Biochemist: A tyrosine at the end of a helix marks this site on the N-terminal TPP-binding domain of a thiamine pyrophosphate enzyme from a Candidatus Gottesmanbacteria bacterium.

The target is: MKKSLYQQFKAEGFNFFIGVPCSGLKDFIKEAQDDRDNIYIPVPREDTAVAIAVGSYFTGKKPLVFMQNSGLGNVVNITTSLLQPYRIPIHFLISVRKKPFEHEFMYKITKKLIKVLGWYNNIFLIEAKDD

The starting minibinder, our first baseline, is: DEERNRKENLKNPHFRKHFLEVVREVVEDYPDSSSPGDATDAADTALGVLLVVAENSSSDDFNRTALDILEELKEKVGDSEEVALAMEALRRR

The predicted pose of the binder on its target:
């Protein structure tokens, strides 16, 4: 049986899960909430999630910041002013939609932003299920 | 390599100042009343971060600012053993 996305990250050593909940990550979030071995923190803003993740990194944890791709706009400043200049390796899990056609432009922008923002960060994309 | 990155950044006064400003913004935006589990985890993480940074800094200005942030956090989420330990550590420096 193939491991779930959550179990894959757990197996890679991620132990601090923080972000803005979204429907595209509902199964991941449910597993993170149910797992008593790890820390799960929902926050109201994506840049707040990054700030706390940086803190957890300095305490020796391996954080994963989760959000939907529209939240990338909210982390541009903290990425370019805190993460990149100090080479802090924060990992991101980002839910995206590619379809239907009205999501195509945002998906294209998302790929360009990831290239710009991915200097010292590992970014993982997951396509959101259609509702 | 990550441990070297942590040590180098914690010694850097520009990083410490910038990060304290970021932590203050997190504390200001933190909800005053949320579920005990979620609030406690975020507060404990913020306190742990401030303690680690303070223990690796010899700056009086940094320590004073960190104490102000911890006091504000205490008012939002209440006292805990970790808050008391963090504030004691900062005052000893």
């Amino acid at each position: 049986m193939k491991k779930s996305l959550y179990q894959q990250f757990k197996a890679e050593g991620f132990n601090f899960f923080i972000g803005v909940p979204c429907s595209g990550l509902k199964d991941f979030i449910k597993e993170a909430q149910d797992d008593r071995d790890n820390i799960y923190i929902p926050v109201p803003r994506e840049d707040t999630a990054v700030a706390i993740a940086v803190g957890s990194y300095f305490t020796g944890k391996k954080p994963l910041v989760f959000m939907q791709n529209s939240g990338l706009g909210n982390v541009v400043n903290i990425t370019t002013s805190l993460l990149q200049p100090y080479r802090i390796p924060i990992h991101f899990l980002i839910s995206v939609r590619k379809k239907p056609f009205e999501h195509e432009f945002m998906y294209k922008i998302t790929k360009k932003l990831i290239k710009v923002l991915g200097w010292y960060n590992n970014i993982f994309l997951i396509e959101a299920k259609d509702d | 390599d990550e441990e070297r990155n942590r040590k180098e950044n914690l010694k850097n006064p520009h990083f410490r100042k910038h990060f304290l400003e970021v932590v203050r913004e997190v504390v200001e935006d933190y909800p005053d009343s949320s579920s005990p589990g979620d609030a406690t985890d975020a507060a404990d993480t913020a306190l742990g971060v401030l303690l680690v940074v303070a223990e690796n800094s010899s700056s009086d200005d940094f320590n004073r600012t960190a104490l102000d942030i911890l006091e504000e956090l205490k008012e939002k989420v209440g006292d805990s053993e970790e808050v008391a330990l963090a504030m004691e550590a900062l005052r000893r420096r």

Structural biologist: That tyrosine is the target's Y86. Every structure and binding effect we discuss is predicted, not measured.

Biochemist: Binder N5 hydrogen-bonds to target Y57 and the backbone of Y86 and R87. Does N5Q loosen the hold?

Structural biologist: Yes, the predicted hold is greatly reduced, and no reliable pose emerges. The extra methylene probably pushes the amide past its partners.

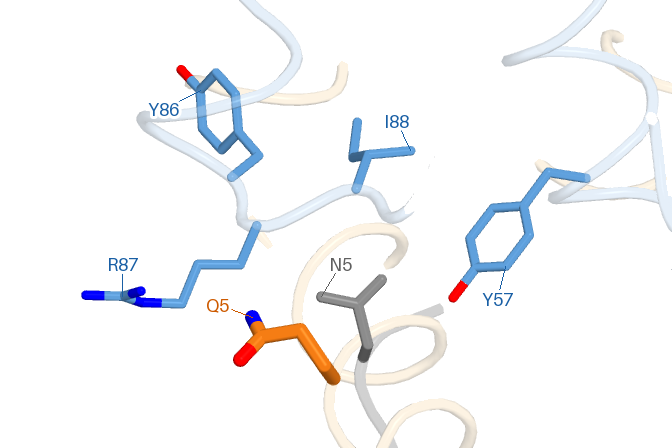
N5Q by target Y57, Y86, R87 and I88, with the old side chain gray, the new orange and target residues blue. Each close-up shows one of several predicted models, with close polar atoms joined by dashes; the description keeps to bonds found in a majority of the models.

Biochemist: Binder F15 rests against target F58, L82 and Y86. How is binding affected by F15G?

Structural biologist: Very negatively, in the prediction, with no convincing placement. Glycine likely leaves this hydrophobic patch unfilled and may destabilize helix 2.

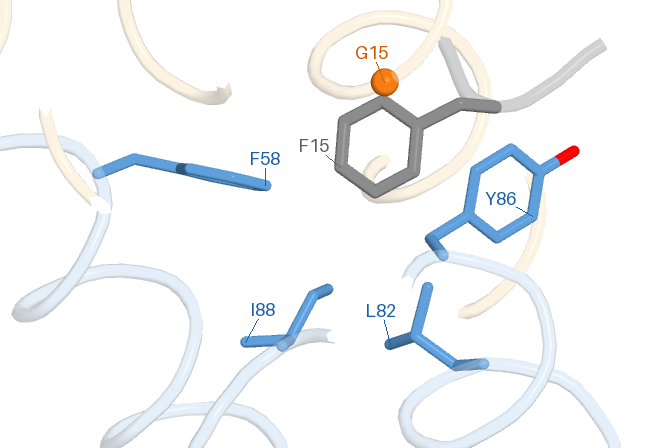
F15G by target F58, L82, Y86 and I88.

Biochemist: Next come G37K, D41Q, G48Q and L90I together. Binder D41 touches target I41, G48 grazes T59, and the others make no lasting contact. Is this a gain-of-binding variant?

Structural biologist: Yes, it gains predicted binding and becomes the baseline. The mutated positions keep similar contacts, while binder F19 gains target G55 and N9 stops packing on Y86. Replacing two glycines may steady helix 3, but no mutation can be credited alone.

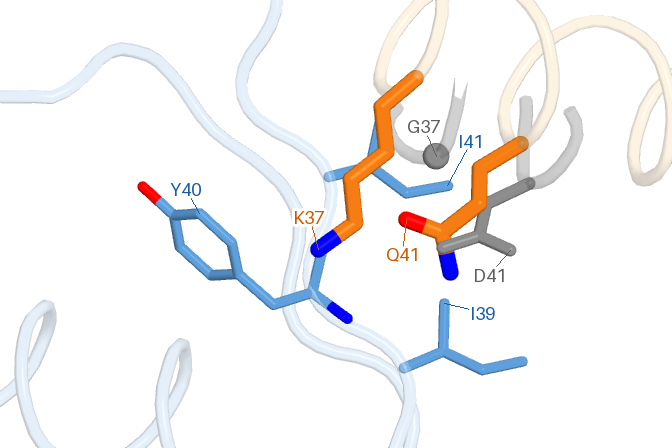
D41Q and G37K near target I39, Y40 and I41.

Biochemist: Binder T45 meets target F16 and I52. How would T45I change engagement?

Structural biologist: Modelled engagement is essentially unchanged, so T45 stays. Isoleucine touches only I52, suggesting the hydroxyl is dispensable here.

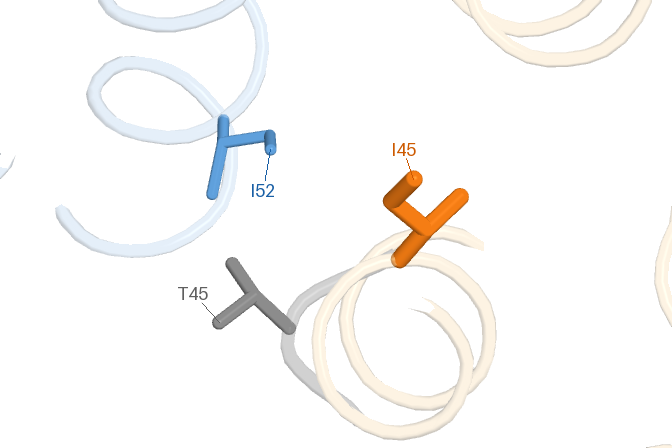
T45I by target I52, with the old binder overlaid on the new pose.

Biochemist: Binder A46 has no consistent partner. Is the A46W version a better binder?

Structural biologist: No, they're predicted to be on par, and we keep alanine. Tryptophan reaches target A51 and I52, but accommodating its bulk may offset the benefit.

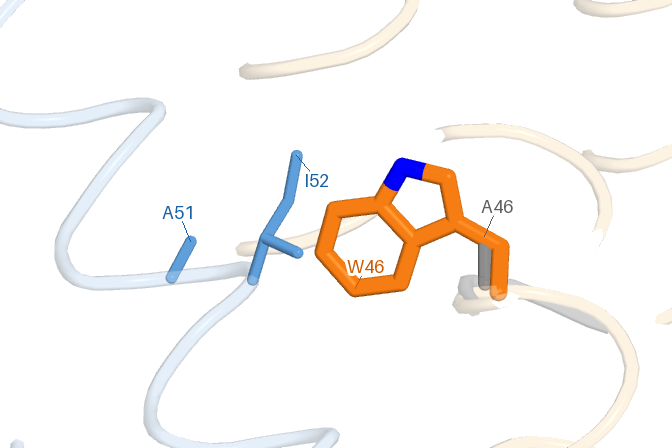
A46W by target A51 and I52.

Biochemist: Binder E2 lies against target Y57 and P89, with a backbone hydrogen bond to Y57. N12 and H14 brush Y86, and V52 brushes F58 and T59. Do E2D, N12S, H14F and V52W together improve affinity?

Structural biologist: No, predicted affinity is far poorer, with no dependable pose. Tryptophan might crowd the interface, but any of the four could be responsible.

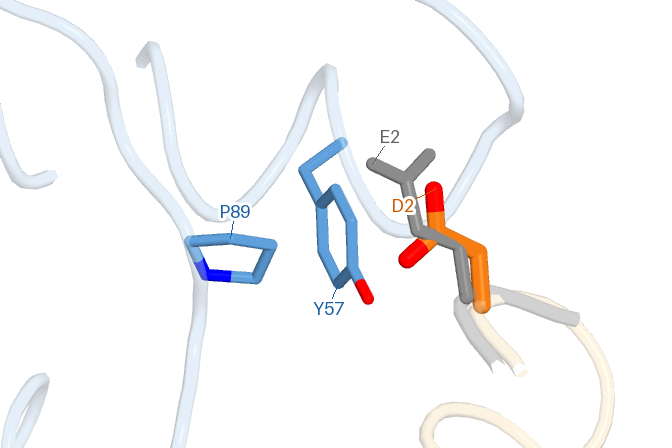
E2D by target Y57 and P89.

Biochemist: Binder F19 contacts target V54, G55 and L82. Does F19L reduce the hold?

Structural biologist: No, the computed hold becomes firmer, making this the baseline. Leucine only skims V54 and F58. Binder V22, T45 and Q48 gain target A51, S56 and T59 respectively, while E2 loses P89, V26 loses T48 and T45 loses F16. The smaller side chain may let the helices settle differently.

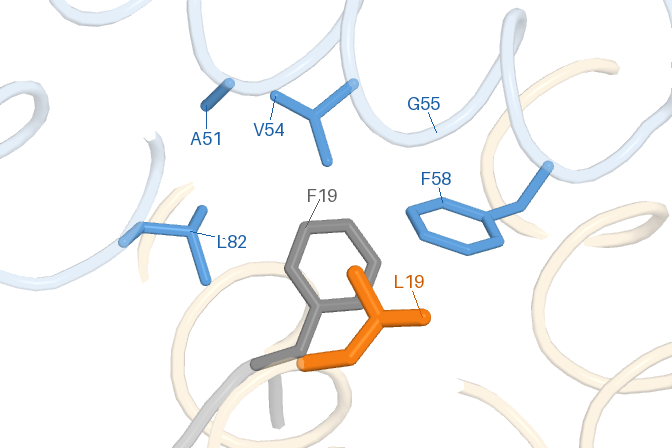
F19L by target A51, V54, G55, F58 and L82.

Biochemist: Binder A42 just reaches target I41 and I52. What does A42V do to binding?

Structural biologist: It improves predicted binding and is carried forward. Valine packs against both isoleucines, apparently filling a small hydrophobic gap, although binder T45 loses I52.

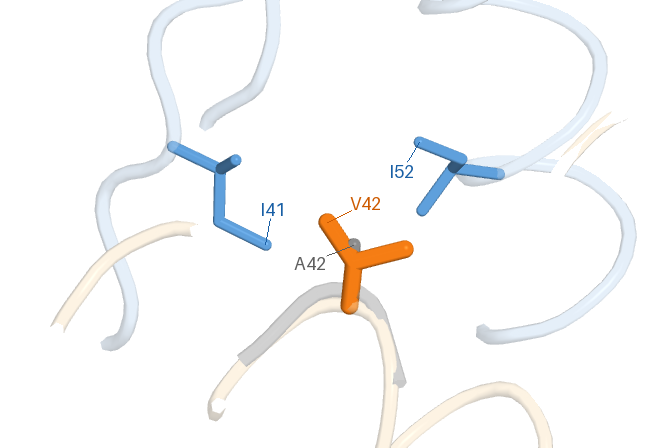
A42V by target I41 and I52.

Biochemist: Binder A46 still lacks a steady contact. Does A46W gain binding on this baseline?

Structural biologist: No, it loses predicted binding and is dropped. Tryptophan again meets target A51 and I52. Since it was neutral before F19L and A42V, the repacked interface probably has less room for it.

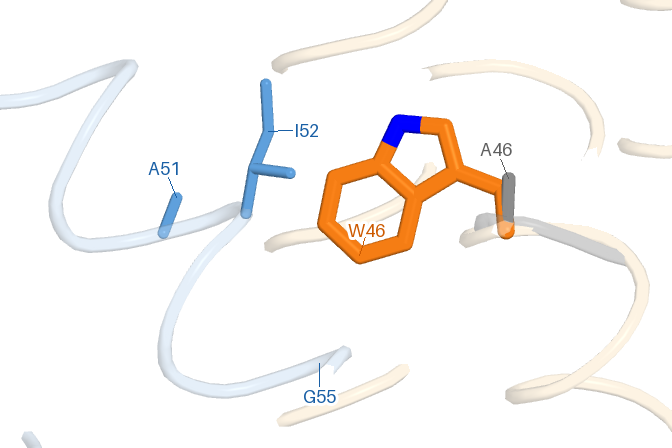
A46W by target A51, I52 and G55.

Biochemist: Binder F15 now touches target F58, L82, Y86 and I88. How would F15V change engagement?

Structural biologist: It weakens modelled engagement. Valine keeps only Y86. Binder R6 gains target G60, but N5 loses its bond to the Y86 backbone and N9 its packing there. Valine seems too short to span the patch, though it costs less than glycine did.

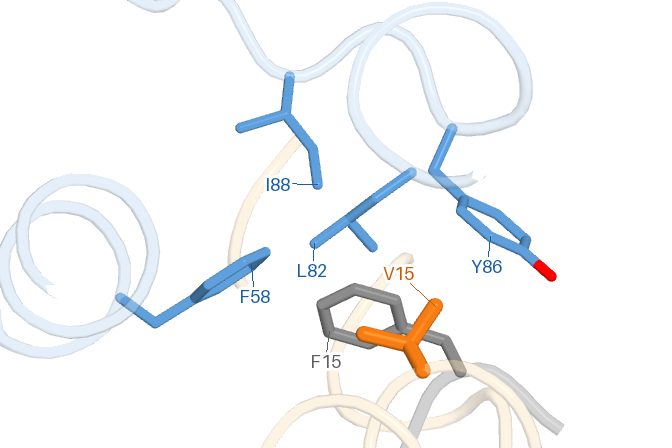
F15V by target F58, L82, Y86 and I88.

Biochemist: This step combines N9L, Q41A, Q48K and K76E. Binder N9 touches target F58 and Y86 and bonds to the Y86 backbone. Q41 touches I41 and bonds to the Y40 backbone, Q48 meets T59, and K76 has no regular partner. Is this a better binder?

Structural biologist: No, it's predicted to be much poorer. Packing persists, but L9 and A41 cannot make those hydrogen bonds, and binder N5 loses both its backbone partners. Those losses are a plausible cause, though the mutations aren't separated.

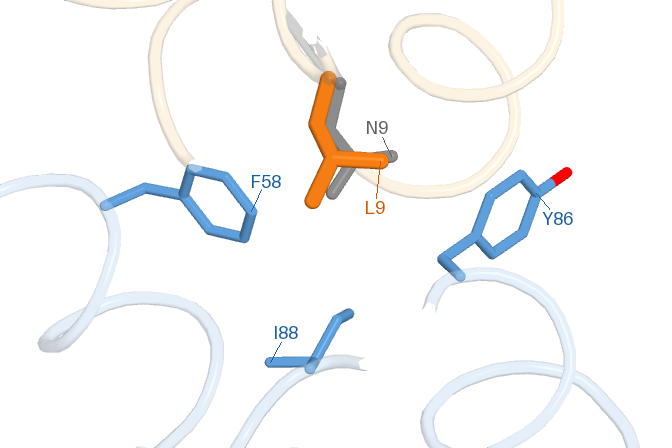
N9L by target F58, Y86 and I88.

Biochemist: Binder H14 grazes target Y86. Does H14R give better affinity?

Structural biologist: No, expected affinity is about equal, so the baseline stands. Arginine also just grazes Y86, suggesting a peripheral position. Binder N9 stops packing on Y86 without evident cost.

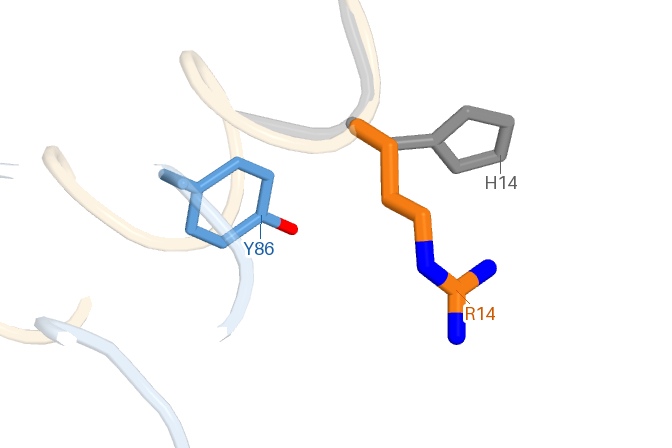
H14R by target Y86.

Biochemist: Binder E3 has no steady contact, N5 makes its hydrogen bonds, H14 skims target Y86, and F15 fills its patch. Do E3A, N5H, H14R and F15V together reduce the hold?

Structural biologist: Yes, the predicted hold drops sharply. H5 keeps the backbone bonds and packs on target R87 but lacks the Y57 bond, while V15 touches only Y86. F15V was harmful alone and H14R neutral, so N5H may add to the damage, although E3A isn't excluded.

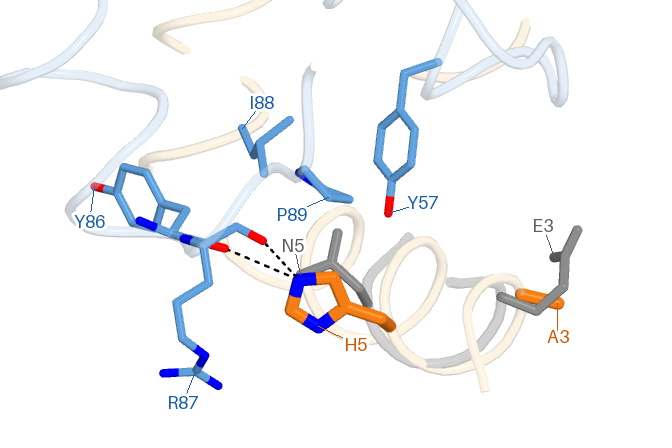
N5H and E3A near target Y57, Y86, R87, I88 and P89.

Biochemist: Binder V83, in helix 5, makes no lasting target contact. How is binding affected by V83I?

Structural biologist: It isn't, really, in the prediction, and valine stays. Isoleucine also makes none, as you might expect of a conservative mutation away from the interface.

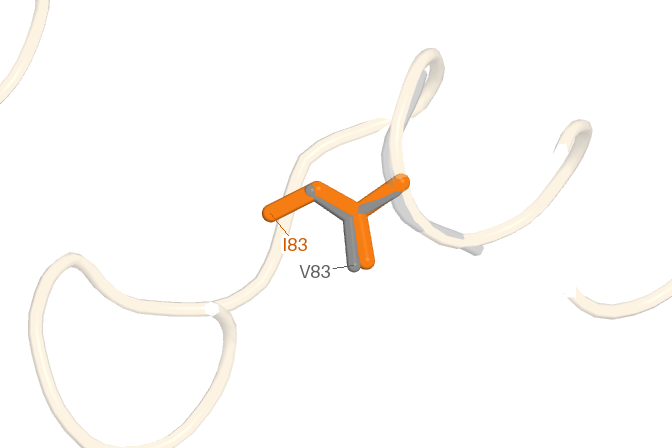
V83I, with no target residue close enough to draw.

Biochemist: Take E2A, N9L, Y30M and T45I. Binder E2 contacts target Y57, N9 holds F58 and Y86, Y30 brushes I41, P42 and V43, and T45 meets S56. Does this variant gain binding?

Structural biologist: No, it loses computed binding. I45 adds target F16 and G55, but A2 hardly reaches Y57, M30 has no steady partner, and binder P31 leaves P44. L9 packs without its hydrogen bond, and N5 again loses its backbone bonds. The added packing apparently cannot compensate.

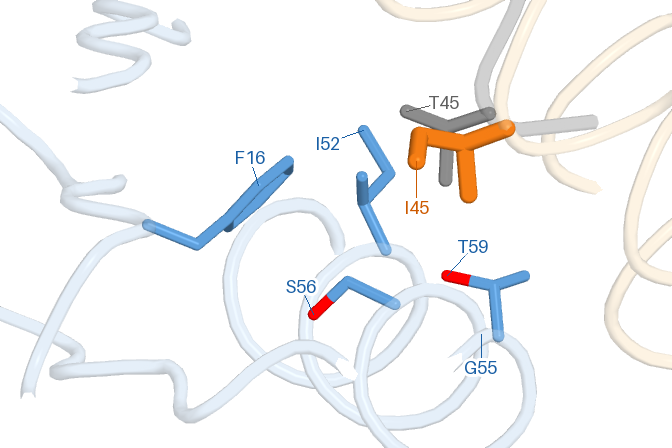
T45I by target F16, I52, G55, S56 and T59.

Biochemist: Binder N9 has those same partners, L10 touches target F58, V22 touches A51, and P31 touches P44. How would N9M, L10M, V22F and P31M together change engagement?

Structural biologist: They greatly weaken predicted engagement. M9 meets target F58 and I88, M10 keeps F58, F22 reaches I78 and L82, and M31 loses contact. Binder H18 gains a hydrogen bond to Y86, but the backbone bonds from positions 5 and 9 vanish. That accompanies every N9 replacement, suggesting the asparagines work together, though N9 never changes alone.

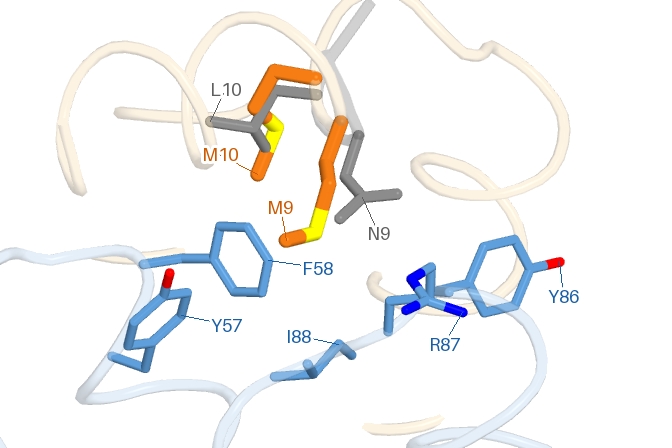
N9M and L10M near target Y57, F58, Y86, R87 and I88.

Biochemist: Which design comes out best, and what does this target want?

Structural biologist: The best carries G37K, D41Q, G48Q, L90I, F19L and A42V. It is predicted to bind far better than the start, with a confidently modelled interface.

Its sequence is: DEERNRKENLKNPHFRKHLLEVVREVVEDYPDSSSPKDATQVADTALQVLLVVAENSSSDDFNRTALDILEELKEKVGDSEEVALAMEAIRRR

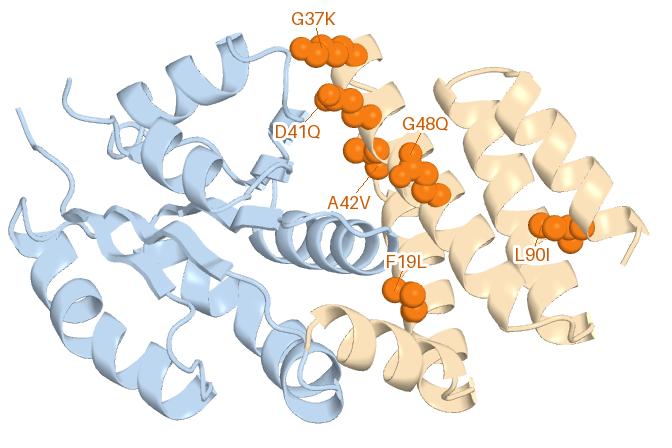
The final complex, with the target pale blue, the binder pale orange and side chains differing from the start as orange spheres.

Structural biologist: The predictions favor short amides at binder positions 5 and, less certainly, 9, bonding to the target backbone around Y86. They favor an aromatic ring at 15 across target F58, L82, Y86 and I88, leucine over phenylalanine at 19, and valine at 42 against target I41 and I52. Binder Q41 and Q48 reach the target's Y40 backbone and T59, though their individual value is unresolved. Binder positions 14, 45 and 83 tolerate the single mutations tried. The predictions argue against lengthening N5, shrinking F15, putting tryptophan at 46, or trading backbone hydrogen bonds for hydrophobic bulk.